# Fitting a nanobody to a DUF2203 family protein

This site poses a problem of mixed chemistry. The target, a DUF2203 family protein from Actinomycetota, presents helices, strands and loops on which hydrocarbon side chains lie among charged and polar ones. Covering a surface releases water from it, but any polar group that gets buried needs a new partner.

Target sequence: MSEEEEKPIRHFSAEEANALLPSVAPLVEELRDAHALMEERQDEVTESIPTNGGGAVHREFREATSRAAKALGGLEELGLVVRDPSSGLVDFPAVREGQEVFLCWRLGEPSVAWFHPPETGFAGREPL

Starting nanobody: QVQLVESGGGLVQAGDSLRLSCAASGRTYIISLMAWFRQAPGKEREFVAAIPRLLIGPYYADSVRGRFTISKDNAKNTVNLRMNSLKSEDTAIYYCAAIRRSAIGQVTDPENYNYWGQGTQVTVSS

The predicted pose of the binder on its target:
């Protein structure tokens, strides 16, 4: 696989992004929850006494990693950009006035109501 | 389309520390994992360390575990390799590499990497 053709970027309207939230939110919740468990178990894994085959904490870490990877893969397959698993922050690629931007949504917000240019991120987001 | 640029290489003495940096630019959000590889004269390119962009879990080759630390700064789209207790055997060209999302394969296999930097020389004298 010396050269791989890039997939086209899916661009969303605000209406399309909002319509997708019922599918997106459960994946973002799963990613946040699995990622938090990974972080918690990572400390325990690095502090545990080395033993044959590992223990319950190592198994829980691997299971959480699998859950997080699956949720992340699902969001990426829908065309989203995950920004921060811990807060549940995601972006929808979009075009606004001929310019590429991101529609911004964080877990807990009632709708996709914000956008930002690529260079400013969440901190520079503006209302739609 | 992603570009990777390494920096921080140079000539150091055995036992010294050195820090390499790799800056990614372009559509960096398509990167799932970044890694360092190295190639000594007359040898094949070998895996050094890798770090996923969003998930936890740096990975290290056995030959560097405990001496090298890979870290990331997602805000700056950079990955760093801090190399401590350098040995003459660490002399090589160090390459930054990245796997795009949806790629399949083992992180230690260079054929699975979609993007490569130009390399930075690290020379460890005795």
């Amino acid at each position: 696989m010396s050269e791989e053709e890039e997939k086209p970027i899916r661009h969303f309207s605000a209406e399309e992004a909002n319509a997708l939230l019922p599918s997106v939110a459960p994946l973002v919740e799963e990613l946040r929850d699995a990622h938090a468990l990974m972080e918690e178990r990572q400390d325990e894994v690095t502090e545990s006494i080395p033993t044959n085959g590992g223990g319950a904490v190592h198994r829980e870490f691997r299971e959480a990693t699998s859950r997080a990877a699956k949720a992340l893969g699902g969001l990426e397959e829908l065309g989203l950009v995950v920004r921060d698993p811990s807060s549940g922050l995601v972006d929808f690629p979009a075009v606004r006035e001929g310019q590429e931007v991101f529609l911004c949504w964080r877990l807990g917000e009632p709708s996709v109501a914000w956008f930002h240019p690529p260079e400013t991120g969440f901190a520079g987001r503006e209302p739609l | 389309q992603v570009q990777l640029v390494e920096s921080g290489g140079g000539l150091v003495q055995a036992g010294d520390s050195l820090r390499l940096s790799c800056a990614a630019s372009g559509r960096t959000y398509i990167i799932s994992l970044m890694a360092w590889f190295r190639q000594a004269p007359g040898k094949e390119r070998e895996f050094v360390a890798a770090i996923p962009r969003l998930l936890i879990g740096p990975y290290y080759a056995d030959s560097v575990r405990g001496r090298f630390t890979i870290s990331k700064d997602n805000a700056k789209n950079t990955v760093n390799l801090r190399m401590n207790s350098l040995k003459s055997e660490d002399t090589a060209i160090y390459y930054c590499a990245a796997i795009r999302r949806s790629a399949i394969g083992q992180v230690t296999d260079p054929e699975n990497y979609n993007y490569w930097g130009q390399g930075t020389q690290v020379t460890v004298s005795s």

None of these binders has been made or assayed; all structures and binding effects are computed predictions. Numbering runs sequentially along each chain rather than following an antibody scheme.

At the start, the binder's CDR1 loop places R27 against target I9, with a salt bridge to target E100, and Y29 against the target's strands. In CDR2, binder residues L54, L55 and I56 lie mainly against helices. Each variant is made from the best design so far and compared with it.

## Y to D at position 115

Q: Binder Y115, in CDR3, only grazes target E6. Does the variant with D here lose affinity?

A: No, predicted affinity is about preserved, and the substitution is not kept. D115 has no lasting contact. Binder I56 gains packing on target H35, while binder R27 loses its salt bridge. The tyrosine probably contributes little at this stage.

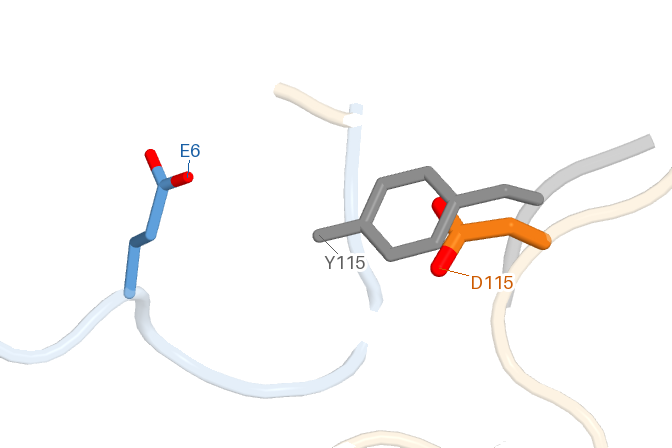
Y to D at binder position 115 near target E6, with the old side chain gray, the new one orange and target residues blue. In every panel, a dashed line is a polar contact in that particular model; the text counts only contacts that most of the models share.

## Y to L at position 29, R to K at 53, L to F at 54, R to N at 101

Q: Binder Y29 rests on target V81 and F102. Binder L54 packs against target L72, V82 and P85, and its backbone hydrogen-bonds to target H35. Binder R53 and R101 brush target V82 and E76, respectively. After all four substitutions, does the binder attach better?

A: No, it is predicted to attach far less well, and the variant is dropped. No reliable binding geometry emerges. Disturbing two well-packed residues is a plausible cause, but no single substitution can be blamed.

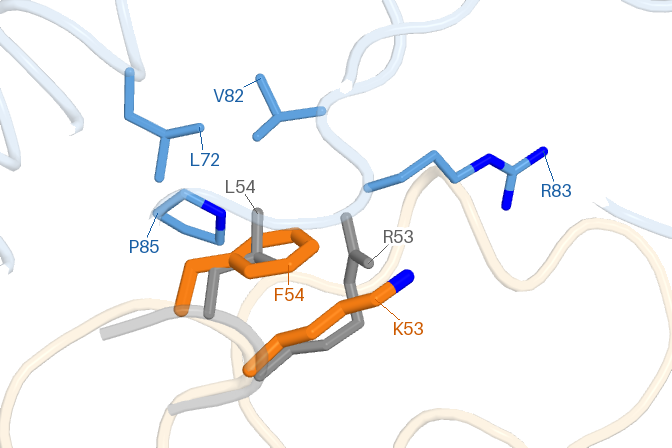
L to F at position 54 and R to K at 53, overlaid on the earlier pose with target L72, V82, R83 and P85.

## L to E at position 55

Q: Binder L55 sits against target A68, A69 and L72. How does E here affect the thermodynamic favourability of binding?

A: It goes down sharply in the prediction, so L55 stays. The variant has no dependable pose. Alanine and leucine side chains cannot compensate a carboxylate for the water it sheds, which likely explains the loss.

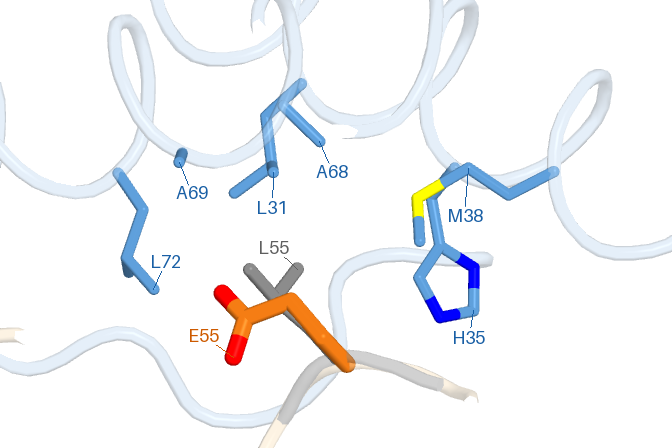
L to E at position 55, overlaid on the earlier pose with target L31, H35, M38, A68, A69 and L72.

## R to D at position 53

Q: Binder R53 makes only glancing contact with target V82. Suppose D were present instead. Would this be a poorer binder?

A: Yes, a poorer one is predicted, and R53 is retained. The placement of the binder becomes uncertain. So slight a contact does not explain this, though reversing the charge may be unfavourable near a site with several glutamates.

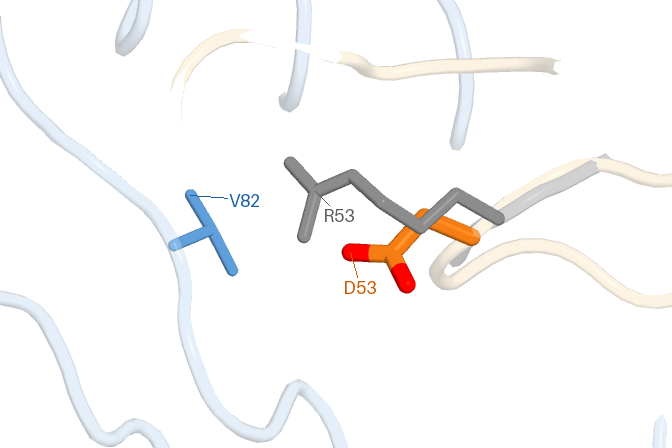
R to D at position 53, beside target V82.

## P to K at position 58

Q: Binder P58, in CDR2, has no persistent contact with the target. Does binding get worse or better with K here?

A: Better, by prediction, and this becomes the best design so far. K58 makes no lasting contact either, but its neighbours shift. Binder L55 gains target H35 and leaves A69, and the backbone of binder I56 hydrogen-bonds to the same histidine. Removing proline's constraint may let the loop settle differently.

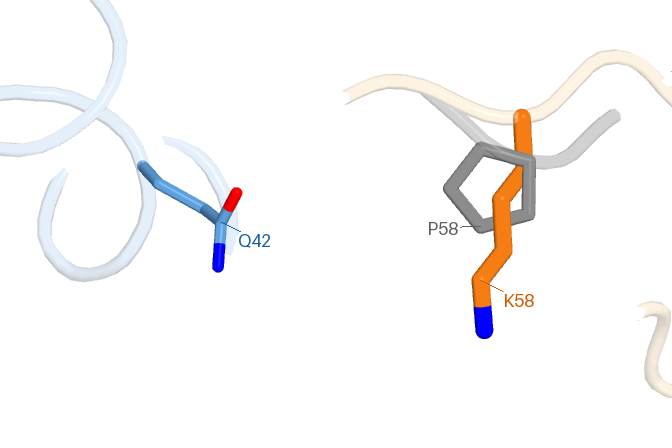
P to K at position 58, with target Q42.

## L to Q at position 55

Q: Binder L55 now touches target H35, A68 and L72. Does the variant with Q here lose affinity?

A: Yes, much of the predicted affinity is lost, and leucine remains. No trustworthy pose is found. Glutamine is neutral, so charge alone cannot account for both this result and the glutamate one. Burying a polar group in a largely nonpolar hollow is the likelier shared cost.

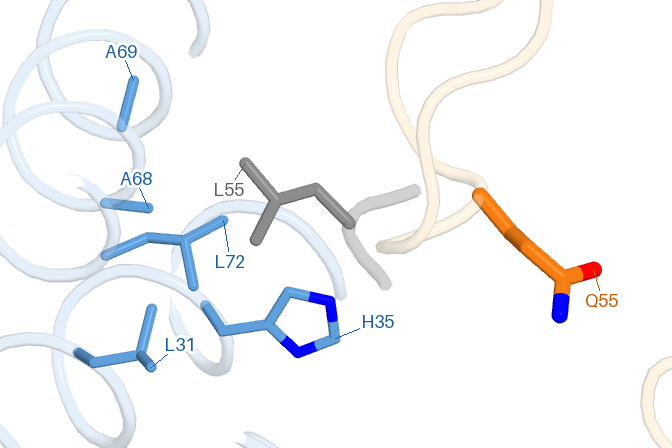
L to Q at position 55, overlaid on the earlier pose with target L31, H35, A68, A69 and L72.

## I to P at position 56

Q: Binder I56 packs against target M38, E39 and Q42, with a backbone hydrogen bond to H35. With P in its place, does the binder attach better?

A: Yes, it is expected to attach better, and P56 is carried forward. The ring lies against target H35, M38 and E39. The backbone bond to that histidine now comes from binder L54, while binder L55 loses contact with it. Proline restricts the backbone and may hold the loop in a shape that suits this helix.

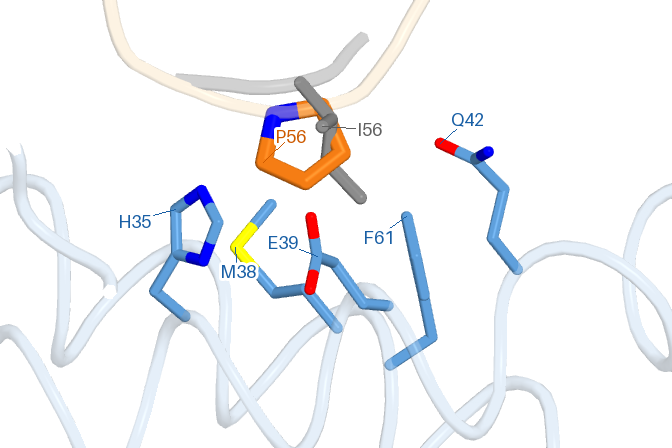
I to P at position 56, among target H35, M38, E39, Q42 and F61.

## G to L at position 57

Q: Binder G57 hydrogen-bonds through its backbone to target Q42. How does L here affect the favourability of binding?

A: The computed favourability goes up, making this the best design so far. L57 gives up the hydrogen bond and packs against target M38, F61 and T65, while binder L55 loses target A68. Covering a mostly hydrophobic patch that glycine cannot reach probably outweighs those losses.

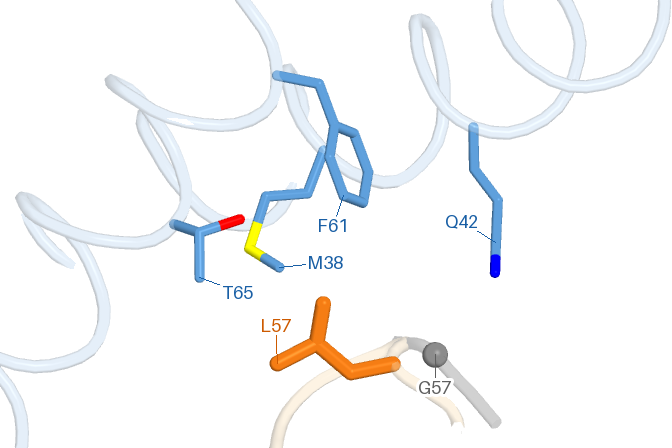
G to L at position 57, with target M38, Q42, F61 and T65.

## I to T at position 30, L to V at 33, P to H at 52, S to V at 102

Q: Binder I30 skims target E6, and binder S102 skims target E76. Binder L33 and P52 make no regular contact. Suppose all four substitutions were present. Would this be a poorer binder?

A: No, a better one is predicted, and all four are kept. Binder V102 packs against target L72 and E76, and binder H52 grazes that leucine. T30 and V33 engage the target no more than their predecessors.

Elsewhere, binder L55 regains target A68, binder I104 reaches target A69, and the backbone of binder Q1 hydrogen-bonds to target E6. Binder P56 leaves target H35, and binder R101 loses its packing on target E76 and its hydrogen bond to the target L80 backbone. Valine's added nonpolar contact may help, but the credit belongs to the group.

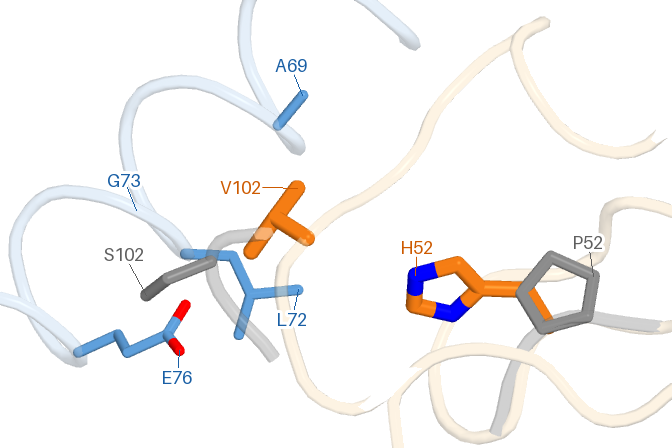
S to V at position 102 and P to H at 52, with the old binder overlaid on the new pose near target A69, L72, G73 and E76.

## L to F at position 55, P to N at 56, L to I at 57, Y to F at 115

Q: Binder L55, P56 and L57 all touch target M38. L55 also meets target A68, P56 meets target E39, and L57 meets target F61 and T65. Binder Y115 now hydrogen-bonds to target E6. Does binding get worse or better with these four substitutions?

A: Much worse, the prediction says, and none is adopted. Binder F55 spreads over target L31, H35, M38, A68, L72 and P85. However, binder N56 only brushes target Q42, binder I57 keeps just target M38, and binder F115 has no hydroxyl for its bond. Binder L54 also loses its backbone bond to target H35. The loop as a whole seems to fit less well, though the individual effects cannot be separated.

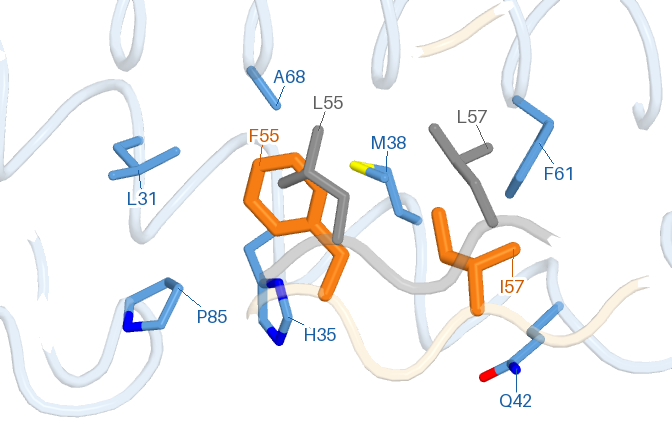
L to F at position 55 and L to I at 57, with target L31, H35, M38, Q42, F61, A68 and P85.

## G to E at position 105

Q: Binder G105, in CDR3, has no stable contact with the target. Does the variant with E here lose affinity?

A: No, modelled affinity is essentially preserved, and the best design so far keeps G105. The glutamate also stays clear of the target, so its charge presumably remains in water at little cost.

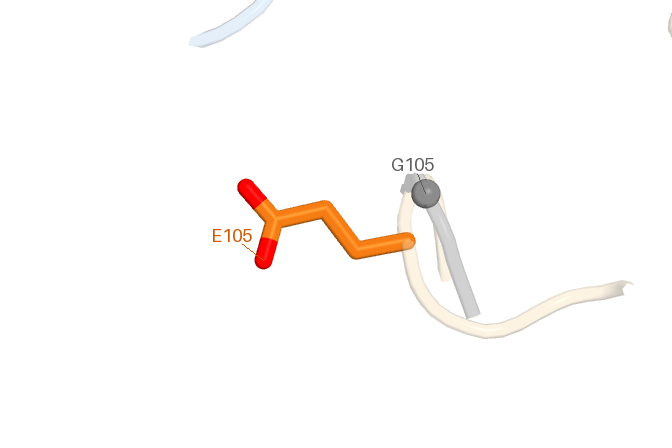
G to E at position 105, with no target residue near enough to draw.

## I to V at position 104

Q: Binder I104 rests on target T65 and A69. After shortening it to V, does the binder attach better?

A: No, it is predicted to attach about as before, and I104 stays. V104 has no steady contact. Binder Q1 loses its bond to target E6, binder P56 leaves target E39, and binder V102 leaves target L72. These contacts appear to be secondary.

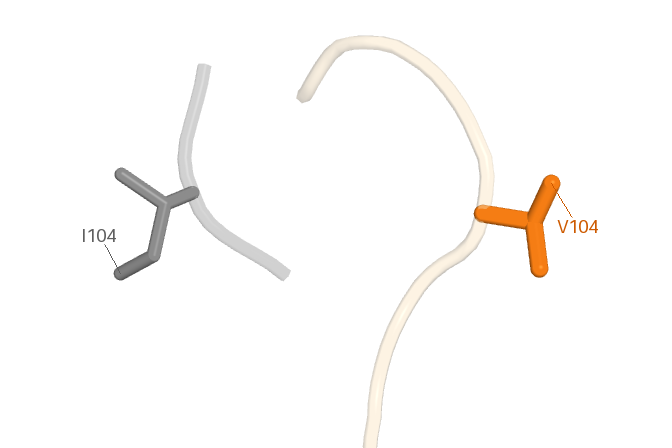
I to V at position 104, with the old binder overlaid on the new pose and no target residue near enough to draw.

## H to Q at position 52

Q: Binder H52 lightly touches target L72. How does Q here affect the favourability of binding?

A: It is virtually unaffected in the calculation, and H52 is retained. Q52 makes no lasting contact, and binder Q1 loses its bond to target E6. The histidine side chain itself therefore seems to add little.

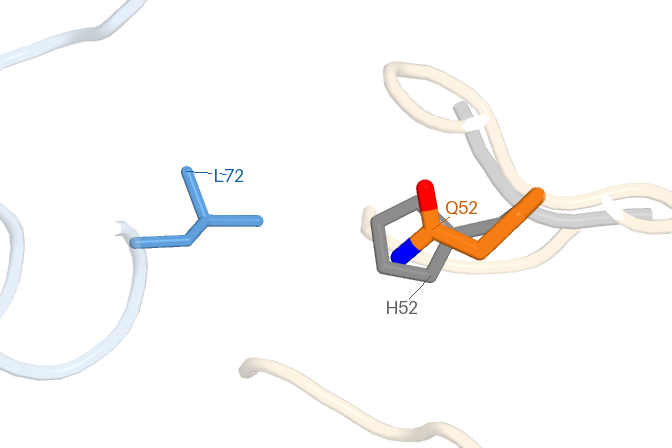
H to Q at position 52, near target L72.

## L to I at position 54, L to D at 55, L to Y at 57, R to V at 101

Q: Binder L54 contacts target H35, L72, V82 and P85. Binder L55 and L57 share target M38, with the first also on target A68 and the second on target F61 and T65. Binder R101 grazes target E76. Suppose all four were substituted. Would this be a poorer binder?

A: Yes, a far poorer one by prediction, and the variant is set aside. It has no convincing pose. Aspartate at 55 is a natural suspect, given the glutamate and glutamine results, but the other substitutions may contribute.

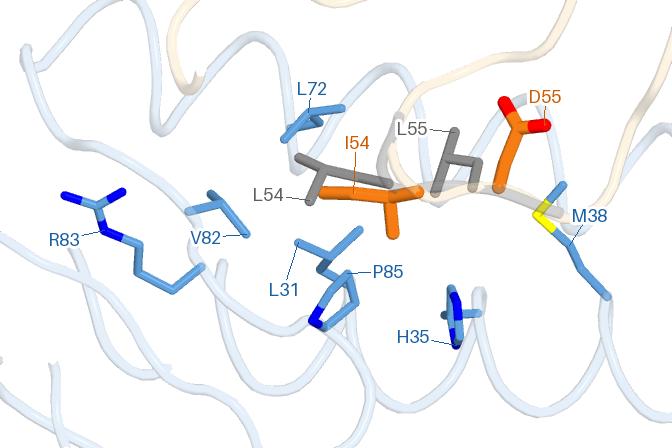
L to I at position 54 and L to D at 55, overlaid on the earlier pose with target L31, H35, M38, L72, V82, R83 and P85.

## Y to N at position 29

Q: Binder Y29 lies against target V81 and F102 on the strands. Does binding get worse or better with N here?

A: Predicted binding gets worse, so Y29 stays. N29 keeps the valine contact but loses the phenylalanine. Binder R27 moves its salt bridge from target E100 to E6, and binder P56 picks up target H35. A small amide probably cannot replace the aromatic ring's broad packing surface.

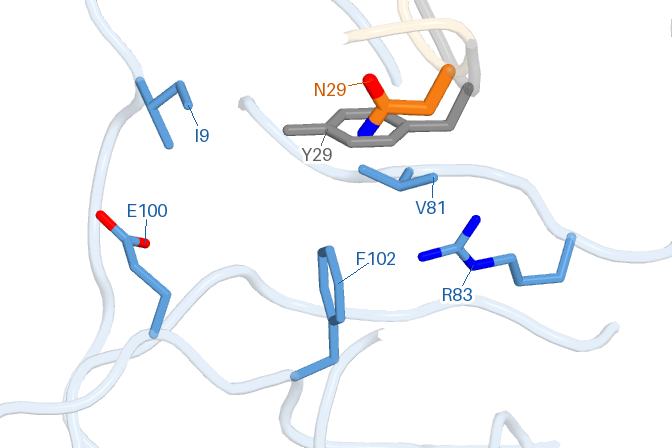
Y to N at position 29, with target I9, V81, R83, E100 and F102.

## H to E at position 52, L to F at 55, P to S at 56, I to V at 104

Q: Binder H52 brushes target L72, and binder I104 packs on target T65 and A69. Binder L55 meets target M38 and A68, while binder P56 meets target M38 and E39. Does this four-substitution variant lose affinity?

A: Yes, the predicted loss is large, and nothing is carried forward. The binder cannot be placed reliably. V104 is roughly neutral alone, which points towards the CDR2 substitutions without singling one out.

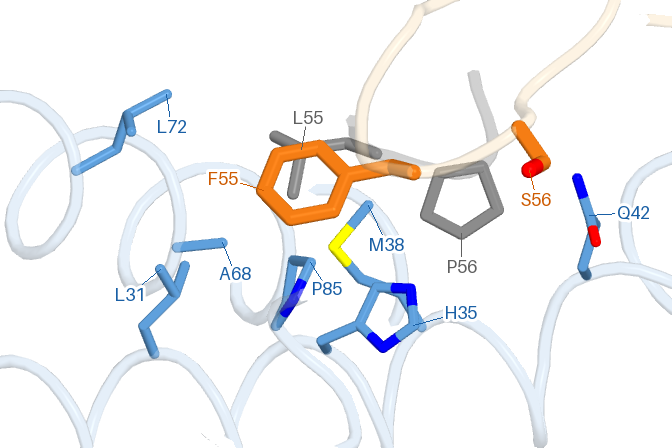
L to F at position 55 and P to S at 56, with target L31, H35, M38, Q42, A68, L72 and P85.

## L to F at position 55

Q: Binder L55 packs against target M38 and A68. With F as the only substitution, does the binder attach better?

A: No, it is expected to attach less well, and leucine is kept. F55 holds those contacts and adds target L31, A69 and L72, while binder I104 loses target A69. Wider contact need not mean better fit: the rigid ring may crowd a hollow that suits leucine. The loss is smaller than in the combined variants containing F55, suggesting that their other substitutions also matter.

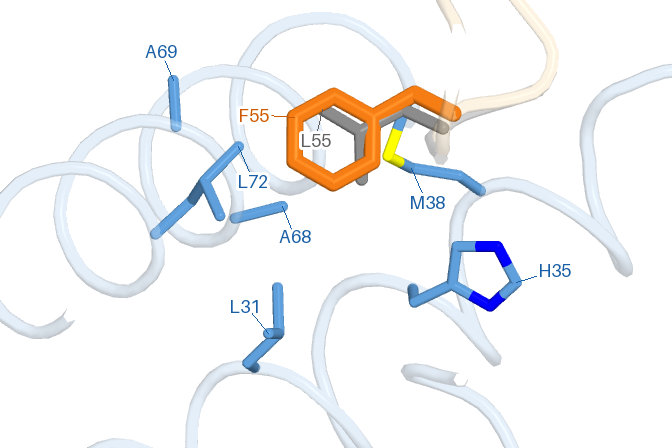
L to F at position 55, among target L31, H35, M38, A68, A69 and L72.

## P to I at position 56

Q: Binder P56 lies against target M38 and E39. How does restoring the original I affect the favourability of binding?

A: It goes down in the prediction, and P56 remains. I56 keeps both contacts and adds target Q42, but binder L54 loses its backbone bond to target H35. This mirrors the earlier substitution and supports the idea that proline helps by shaping the loop.

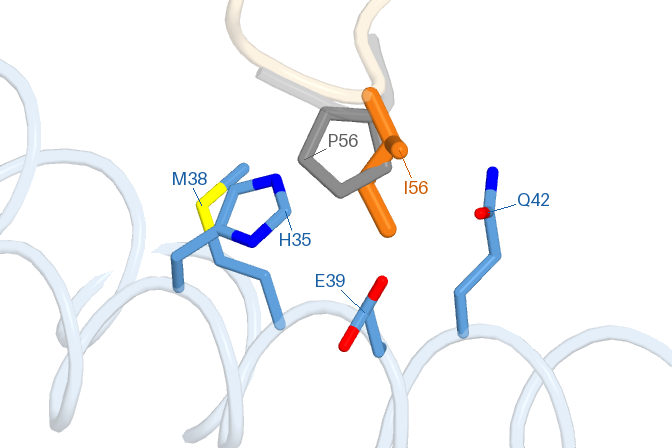
P to I at position 56, with target H35, M38, E39 and Q42.

## What this target wants from a binder

The best design overall is the variant that introduces T30, V33, H52 and V102 on top of K58, P56 and L57. Its pose is modelled with confidence, and its predicted binding is far better than that of the starting nanobody.

Final sequence: QVQLVESGGGLVQAGDSLRLSCAASGRTYTISVMAWFRQAPGKEREFVAAIHRLLPLKYYADSVRGRFTISKDNAKNTVNLRMNSLKSEDTAIYYCAAIRRVAIGQVTDPENYNYWGQGTQVTVSS

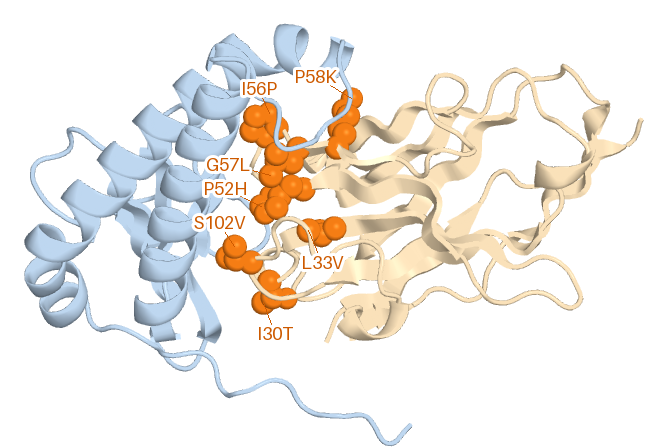
The whole final complex, with the target pale blue, the binder pale orange and side chains that differ from the start as orange spheres.

The predictions favor a nonpolar run at binder positions 54 to 57. L54 covers target L72, V82 and P85 and bonds through its backbone to target H35, although it is never varied alone. Position 55 prefers leucine against target M38 and A68. Position 56 prefers proline to isoleucine, and leucine at 57 improves on glycine, reaching target M38, F61 and T65. Just beyond, lysine at 58 is favored over proline despite making no steady contact.

On the strands, the predictions favor the aromatic ring of binder Y29 against target V81 and F102, with binder R27 paired to target E100 nearby. Binder V102 and I104 extend the packing along a helix, though valine's own contribution at 102 is not isolated and 104 tolerates a shorter side chain. Glutamine at 52 and glutamate at 105 make little predicted difference.

The substitutions to avoid, on these predictions, are polar, charged or bulky aromatic residues at 55, aspartate at 53, a small polar residue at 29, and changes that loosen the CDR2 loop's fit against target H35 and M38.